Designing a minibinder against a bacterial DUF4248 protein

The target is a bacterial DUF4248 domain-containing protein, possibly just one domain of it: MKQEEPKFELRGYTTKELTKMYKCSYKTWRTWIDPHKDKIGERRGHTYTIIQVKCIVDILGYPDLDAA

The starting binder is a helical, 80-residue miniprotein: NNEAEFESLSSGERERASAEARALLRLLREAIERADDEAAEVLIDKLRGFLRRYPFPALRHRLRRLERRYRRERRARRAQ

The predicted pose of the binder on its target:
Amino acid sequence: MKQEEPKFELRGYTTKELTKMYKCSYKTWRTWIDPHKDKIGERRGHTYTIIQVKCIVDILGYPDLDAA
Amino acid sequence: NNEAEFESLSSGERERASAEARALLRLLREAIERADDEAAEVLIDKLRGFLRRYPFPALRHRLRRLERRYRRERRARRAQ
């Protein structure tokens, strides 16, 4: 049976993937993330880990799942 | 000071606040889509107050996008 609510898939994402999901510019993304860098940690290579993404979503709120 | 309180919320409290804001945003989008200006105005005011207390940056961003859509569509209707 299919769930009625769309779910944010909790996994690693690149910054590019996240800005697409949040429908924001990189400039806006940096504005949101930079004040919380001590909590989120540095990106490793091109990707935020699952733990970092959890933290990001907890701080920012969920991306707009309905605008797929 | 609201930002300090917001940052100190437990994960459960943040999830409940996030869920409430998302439910209101869904209702706003639906009101805009059916051209219900009275409902849209009420929901925008409610969301502004809620997201001042719970300032999730992404949800505030989503509200701003819906407000711009609402104003654009209302203006188009009133120009006819």
């Amino acid at each position: 049976m299919k769930q009625e609510e769309p779910k944010f898939e909790l996994r690693g994402y690149t910054t590019k993937e996240l800005t697409k999901m949040y429908k924001c510019s990189y400039k806006t993304w940096r504005t949101w993330i930079d004040p919380h860098k001590d909590k989120i940690g540095e990106r490793r290579g091109h990707t935020y880990t699952i733990i970092q993404v959890k933290c990001i979503v907890d701080i920012l709120g969920y991306p707009d799942l309905d605008a797929a | 000071n609201n930002e300090a309180e917001f940052e100190s919320l437990s994960s459960g409290e943040r999830e409940r606040a996030s869920a409430e804001a998302r439910a209101l945003l869904r209702l706003l989008r639906e009101a805009i889509e059916r051209a219900d200006d009275e409902a849209a105005e009420v929901l925008i005011d409610k969301l502004r107050g809620f997201l001042r207390r719970y300032p999730f940056p992404a949800l505030r961003h989503r509200l701003r996008r819906l407000e711009r859509r609402y104003r654009r569509e209302r203006r188009a209707r009133r120009a006819q």

The site on the target includes helical residues Tyr22, Trp32, Asp58 and Leu60, loop residues Lys23 and Cys24, and a loop stretch from Gly61 through Tyr62 to the acidic Asp64 and Asp66. Every structure here is modeled, and every verdict on binding is a prediction from that model rather than a measurement. All replacements are in the binder, and the starting design is the first running best.

1. Binder Arg22 rests against target Tyr62, and binder Arg62 forms a salt bridge with target Asp64. Is the R22H/R62T design predicted to be worse at binding than the running best? No, they're comparable, so the starting design stays. His22 hydrogen-bonds to the target's Tyr62 backbone and reaches Asp64. Thr62 touches that aspartate while binder Arg29 takes over the salt bridge, so gains and losses may cancel.

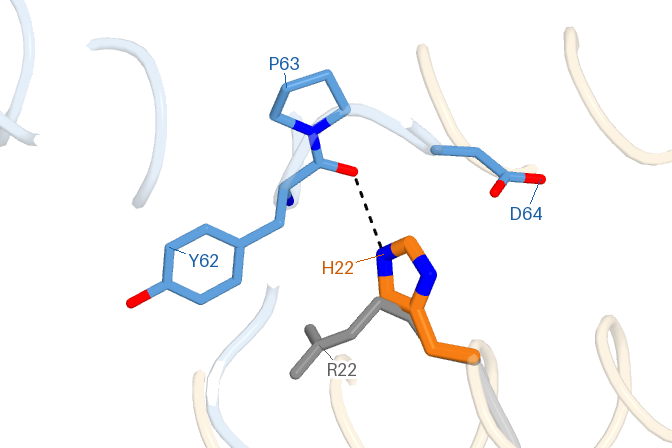
R22H, with the old side chain in gray, the new one in orange, and target Tyr62, Pro63 and Asp64 in blue. Here and below, any dashes link polar atoms that lie close in one sampled model; only those that persist from model to model count as bonds in the text.

2. Binder Phe56, in a loop, lies against target Leu60 and Gly61, while binder Leu59, in helix 4, grazes these and Tyr62. Does F56R with L59I compromise binding? Yes, predicted binding is severely compromised. The binder can no longer be placed reliably. A charge on a nonpolar patch is a plausible cause, though neither replacement is tested alone.

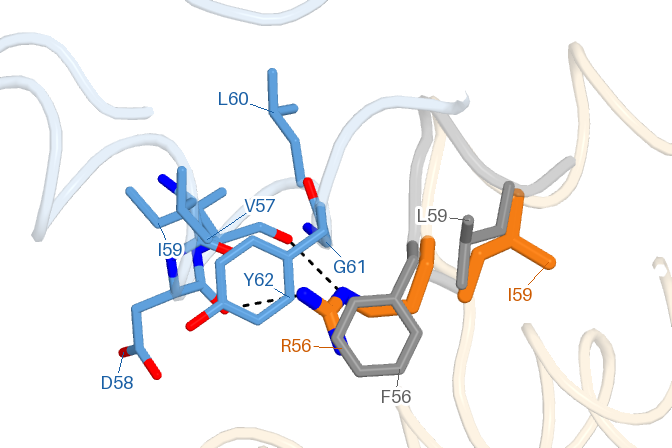
F56R and L59I beside target residues Val57 through Tyr62.

3. Binder Phe56 covers target Leu60 and Gly61, and Arg65, in the binder's helix 4, leans on target Lys23. Is the F56L/R65I design an improvement over the running best? No, it's predicted to be a long step backward, with no dependable model of the complex. Leucine may be a poor substitute for the flat ring, and losing the arginine may also matter.

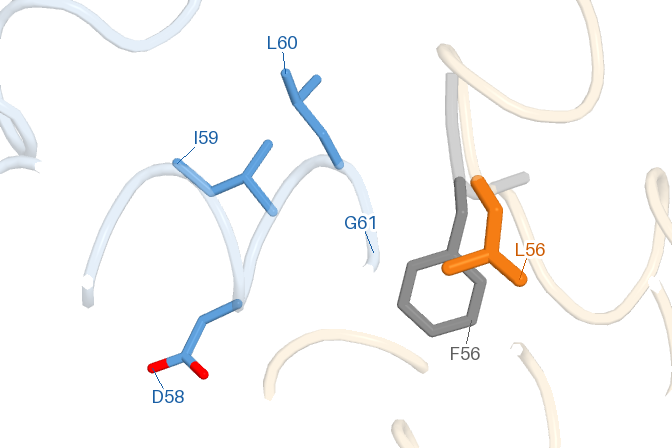
F56L beside target Asp58, Ile59, Leu60 and Gly61.

4. Binder Asn2, in helix 1, and Ala35, in a loop, make no lasting target contact. Does the N2P/A35G design bind less or more avidly than the running best? About equally avidly, by prediction, and it is not kept. Neither new residue engages the target, which probably explains the tie, although binder Arg14 loses its salt bridge to target Asp58.

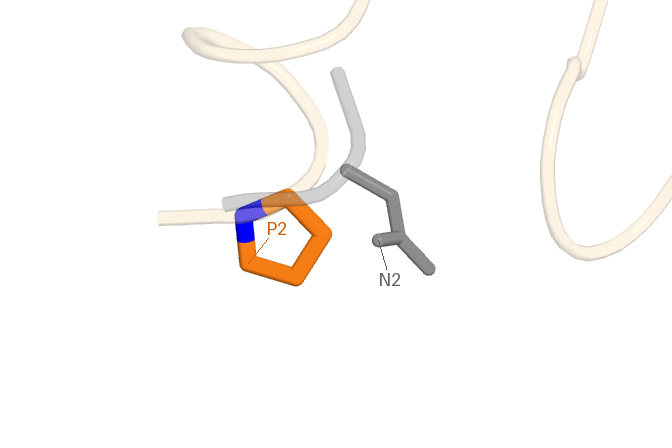
N2P, with no target residue close enough to draw.

5. Binder Glu7, in helix 1, touches target His36, and binder Arg22, in helix 2, meets target Tyr62. Is E7L with R22F harmful or helpful? Harmful, the model suggests. Leu7 only skims the target, while Phe22 spreads over target Tyr62, Pro63 and Asp64. Binder Ala58 and Arg65 lose packing, so the new fit may come at the expense of helix 4.

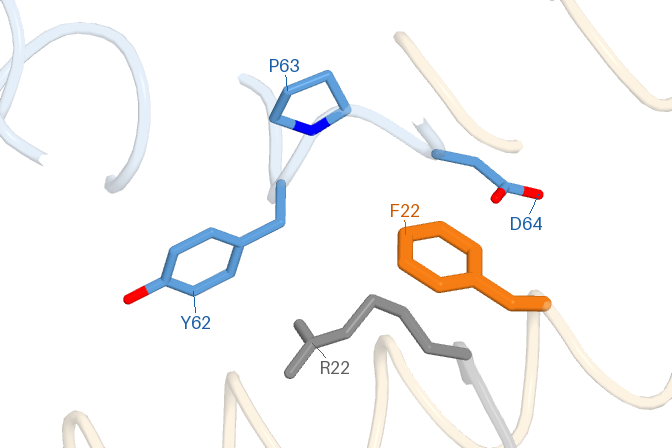
R22F beside target Tyr62, Pro63 and Asp64.

6. Binder Leu59 only brushes target Leu60 through Tyr62, and binder Arg62 pairs with target Asp64. Does the L59F/R62A design bind less well than the running best? No, it is predicted to bind better and becomes the running best. Phe59 settles against target Gly61 and Tyr62, while Ala62 makes no steady contact. The added packing may outweigh the salt bridges lost at binder positions 62 and 14, but either replacement could be responsible.

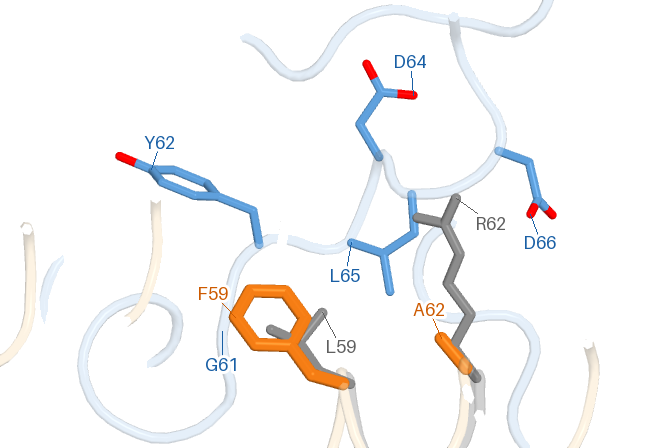
L59F and R62A beside target Gly61, Tyr62 and Asp64.

7. Binder Phe56 sits on target Leu60 and Gly61, and its neighbor Pro57 fits against target Trp32 and Leu60. Is the F56V/P57L design worse at binding than the running best? Yes, far worse in the prediction, which finds no convincing bound arrangement. Valine offers less surface than phenylalanine, and removing proline may loosen the start of helix 4.

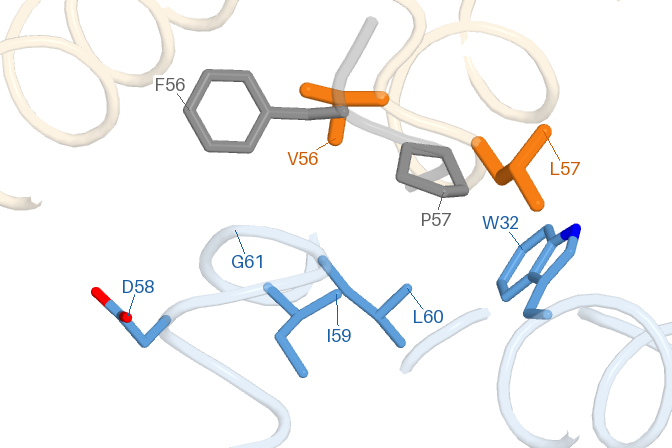
F56V and P57L beside target Trp32, Leu60 and Gly61.

8. Binder Leu25, in helix 2, has no steady target partner, while binder Arg65 lies against target Lys23 despite their like charges. Does L25V with R65M compromise binding? Yes, modeled binding is compromised. Neither new residue holds a contact, and helix 4 loses some packing against target Trp32 and Cys24. The arginine's contact may be worth more than its repulsion costs.

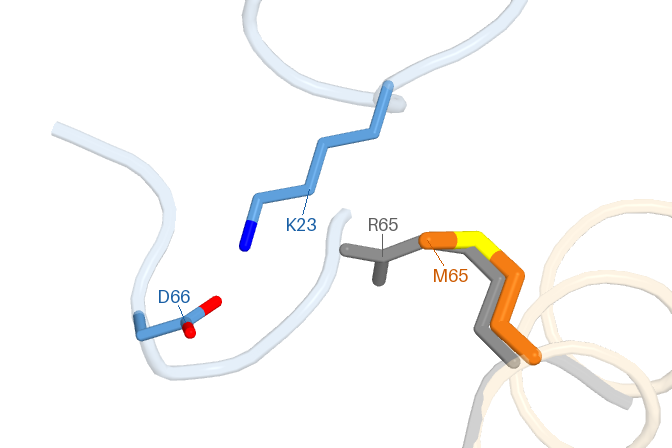
R65M with target Lys23 and Asp66.

9. Binder Glu7 meets target His36, and Arg29, in the binder's helix 2, meets target Asp66. Is the E7K/R29E design an improvement over the running best? No, it's a large predicted step backward. Lys7 still touches target His36, but Glu29 merely grazes target Leu65. The target's acidic loop probably repels the new negative charge.

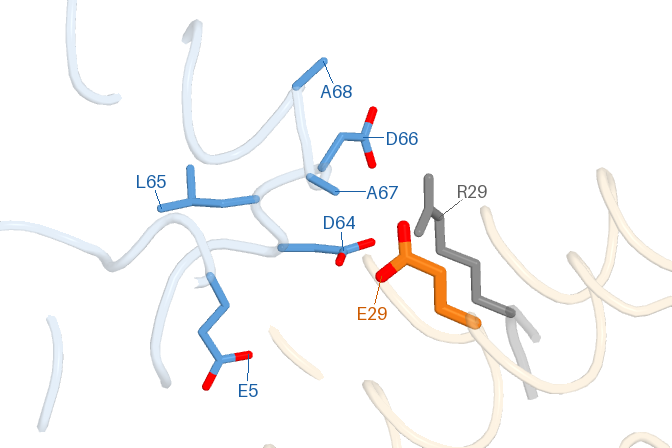
R29E with target Asp64, Leu65 and Asp66.

10. Binder Arg22 touches target Tyr62. Binder Ala58 nestles among target Tyr22, Trp32, Leu60 and Gly61, its backbone hydrogen-bonded to that of Leu60. Does the R22K/A58I design bind less or more avidly than the running best? Much less avidly, by prediction, and its placement becomes uncertain. Branched isoleucine probably overfills a space suited to a methyl group, though Lys22 may contribute.

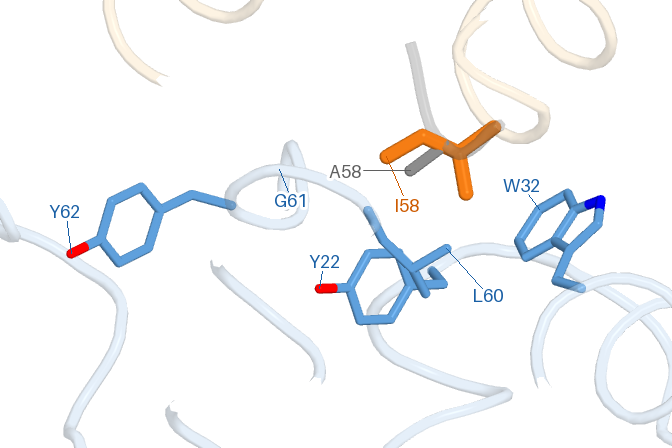
A58I beside target Tyr22, Trp32 and Leu60.

11. Binder Glu7 and Arg29 contact target His36 and Asp66, respectively. Is E7D with R29Y harmful or helpful? Harmful, according to the model. The shorter Asp7 scarcely reaches target His36, Tyr29 rests on target Ala67, and binder His61 loses touch with target Cys24. Giving up a positive charge beside the acidic loop may be part of the cost.

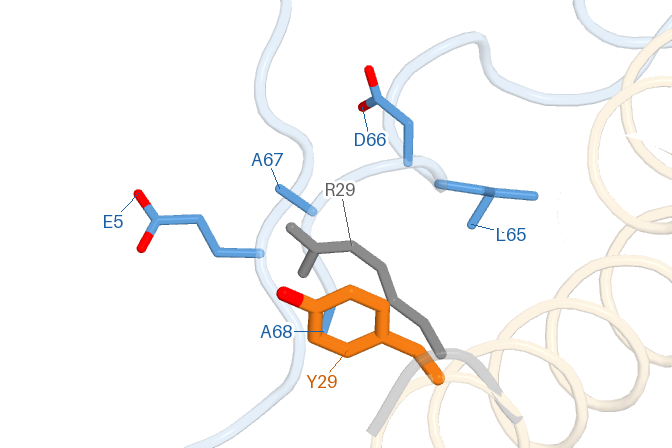
R29Y with target Leu65, Asp66 and Ala67.

12. Binder Ala58 tucks against target Tyr22, Trp32, Leu60 and Gly61, and binder Phe59 covers target Gly61 and Tyr62. Does the A58M/F59W design bind less well than the running best? Yes, it is expected to bind far less well. No trustworthy complex emerges. Enlarging both side chains may push helix 4 too far out for its backbone hydrogen bond.

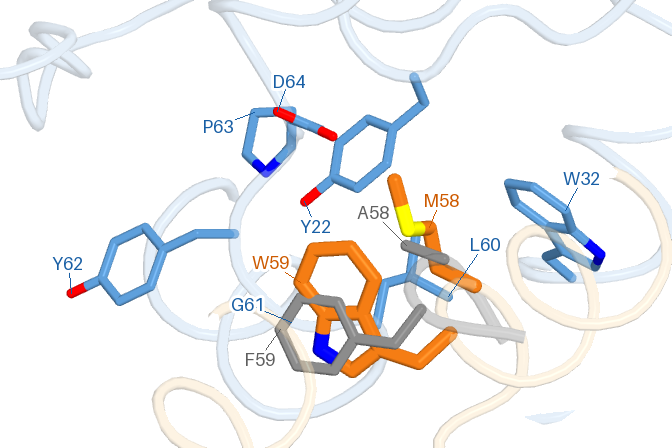
A58M and F59W beside target Tyr22, Trp32, Leu60 and Tyr62.

13. In the binder's helix 2, Arg14 lies against target Asp58 and Arg29 against target Asp66. Is the R14K/R29V design worse at binding than the running best? Yes, it is predicted to be worse. Lys14 hardly reaches target Asp58, and Val29 only brushes target Ala67. Arginine's reach and broad charged tip seem to suit these aspartates better.

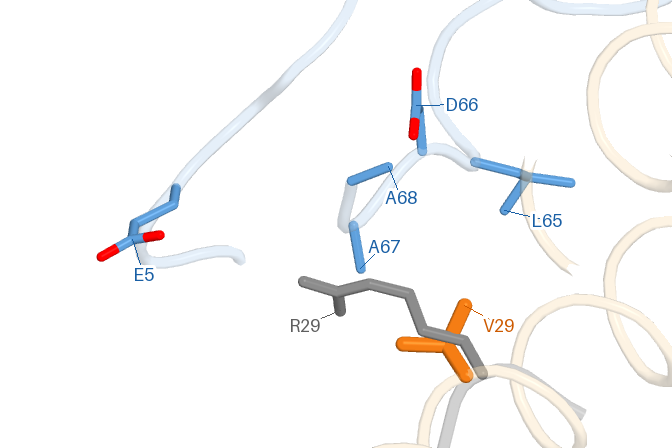
R29V with target Leu65, Asp66 and Ala67.

14. Binder Glu30, in helix 2, and Ala62, in helix 4, have no lasting target contacts. Does E30D with A62E compromise binding? Yes, computed binding is badly compromised. Asp30 stays out of contact, but Glu62 comes close to target Asp64, and binder Phe59 loses its packing against target Tyr62. Repulsion between the neighboring carboxylates is the likely reason.

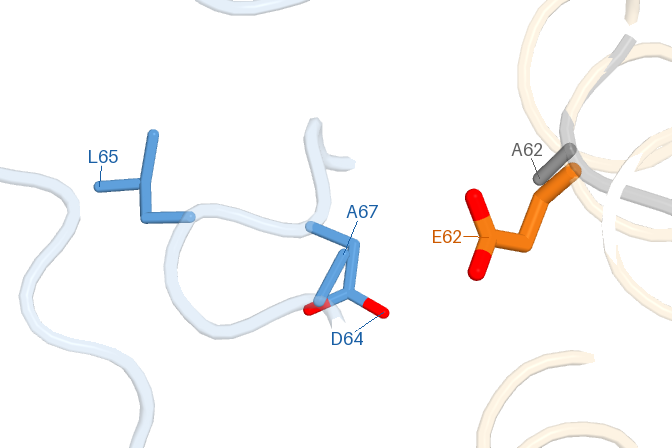
A62E with target Asp64, Leu65 and Ala67.

15. Binder Phe6, in helix 1, grazes target Ile59, and binder Arg65 leans on target Lys23. Is the F6L/R65N design an improvement over the running best? No, the prediction is a major setback. Leu6 keeps its light contact, while Asn65 scarcely reaches the lysine, which may be costly. Yet binder Glu7 gains a hydrogen bond and Arg14 a salt bridge, so the contacts don't explain so large a drop.

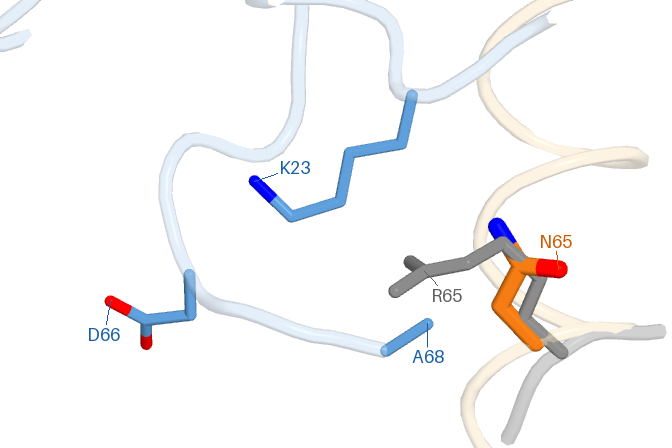
R65N with target Lys23, Asp66 and Ala68.

16. Binder Arg29 touches target Asp66. His61, in the binder's helix 4, hydrogen-bonds to the target's Lys23 backbone and rests against Cys24 and Trp32. Does the R29E/H61A design bind less or more avidly than the running best? Far less avidly, the model predicts. Glu29 holds no contact, and Ala61 retains only target Trp32. The lost hydrogen bond may matter, but R29E also accompanies the large drop in design 9.

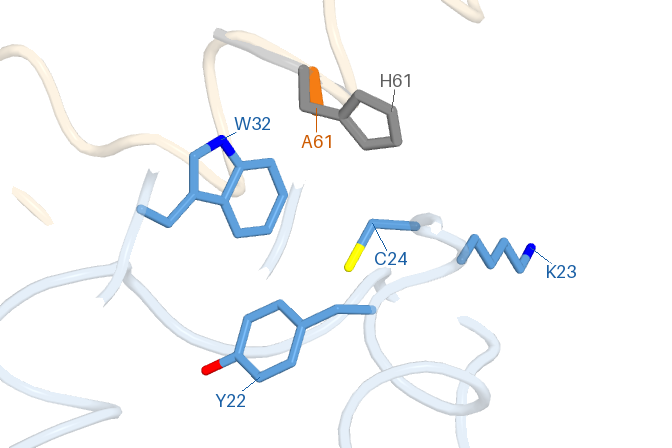
H61A beside target Lys23, Cys24 and Trp32.

17. Binder Arg22 rests on target Tyr62, and binder Phe59 on target Gly61 and Tyr62. Is R22Q with F59I harmful or helpful? Very helpful, by prediction, and this becomes the running best. Gln22 hydrogen-bonds to the target's Tyr62 backbone and packs against Tyr62 and Asp64, while Ile59 only skims target Leu60 and Tyr62. Binder Ser11 gains hydrogen bonds to target Lys54 and Asp58, and binder Glu15 to target Tyr62, though binder Ala58 leaves target Trp32. Helix 2 may now sit better. His22 makes the same backbone bond in design 1 without a gain, so that bond is probably not the whole explanation.

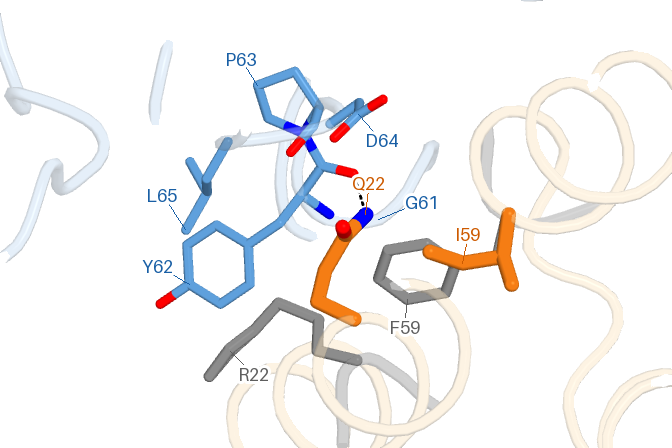
R22Q and F59I beside target Gly61, Tyr62 and Asp64.

18. In the binder's helix 2, Ser11 hydrogen-bonds to target Lys54 and Asp58, and Ser18 sits against target Gly61 and Tyr62. Does the S11Y/S18Q design bind less well than the running best? Yes, less well in the model. Tyr11 loses the hydrogen bonds. Gln18 bonds to the target's Tyr62 backbone, but binder Gln22 loses its own hold there. Larger side chains may crowd this face of the helix.

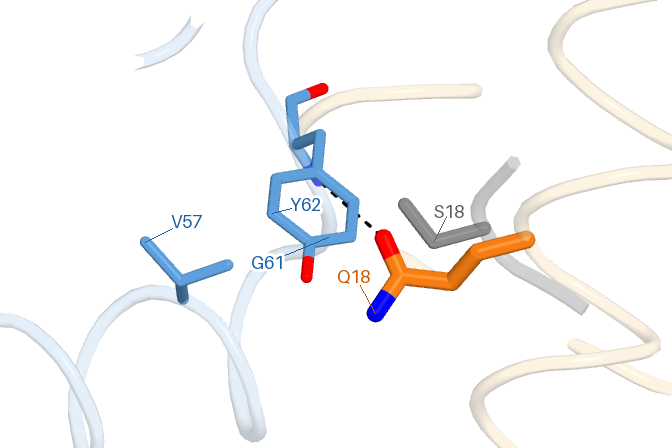
S18Q beside target Val57, Gly61 and Tyr62.

19. Binder Arg14 lies against target Asp58 and hydrogen-bonds to its backbone, while binder Arg65 touches target Lys23. Is the R14K/R65S design worse at binding than the running best? Yes, predicted binding is worse. Lys14 keeps the packing but loses the bond and approaches the like-charged target Lys39. Ser65 makes no steady contact. Both probably lack arginine's reach.

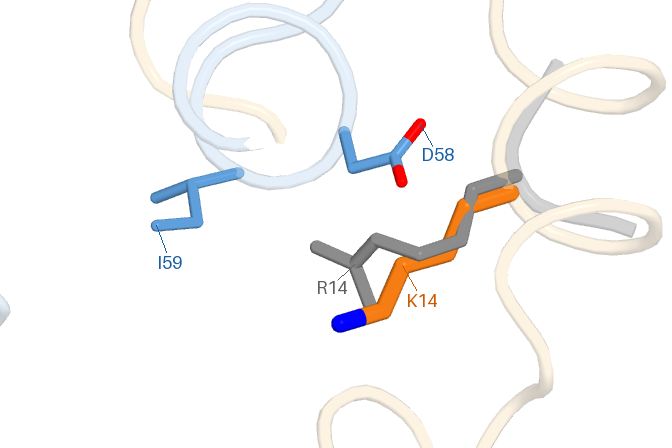
R14K beside target Asp58 and Ile59.

The overall best is design 17, which differs from the start by R22Q, L59I and R62A. It is predicted to bind far better than the start, through a confidently modeled interface.

Its sequence is: NNEAEFESLSSGERERASAEAQALLRLLREAIERADDEAAEVLIDKLRGFLRRYPFPAIRHALRRLERRYRRERRARRAQ

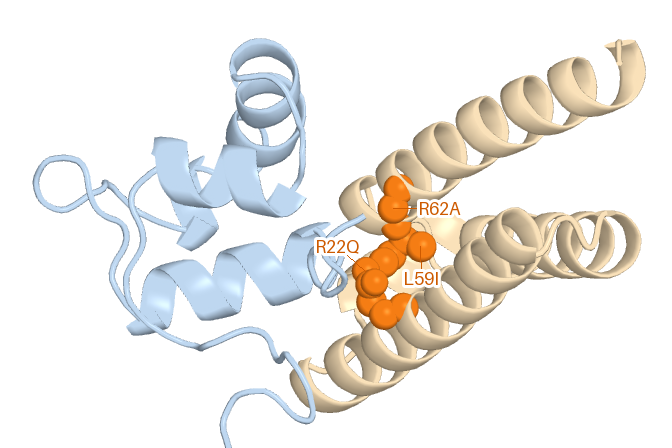
The final complex, with the target in pale blue, the binder in pale orange, and the R22Q, L59I and R62A side chains as orange spheres.

The predictions favor a snug nonpolar anchor on the target's Tyr22, Trp32, Leu60 and Gly61. The binder supplies it with an aromatic Phe56, a rigid Pro57 and a small Ala58 whose backbone bonds to the target. Every design that alters these loses a reliable bound arrangement. Farther along helix 4, the models favor keeping His61 for its hydrogen bond and packing, and the long Arg65 against target Lys23. Binder position 59 accommodates phenylalanine or isoleucine, and close packing there appears optional.

Along binder helix 2, the predictions favor a polar face: small serines at 11 and 18, Glu15 and Gln22 hydrogen-bonding to target Tyr62, Arg14 reaching target Asp58, and Arg26 and Arg29 forming salt bridges with target Asp66 and Asp64. Because the replacements come in pairs, each preference is an inference. Taken together, the models argue against bulk at binder position 58, shorter substitutes for Arg14, Arg29 or Arg65, and negative charge at binder positions 29 or 62, beside the target's acidic loop.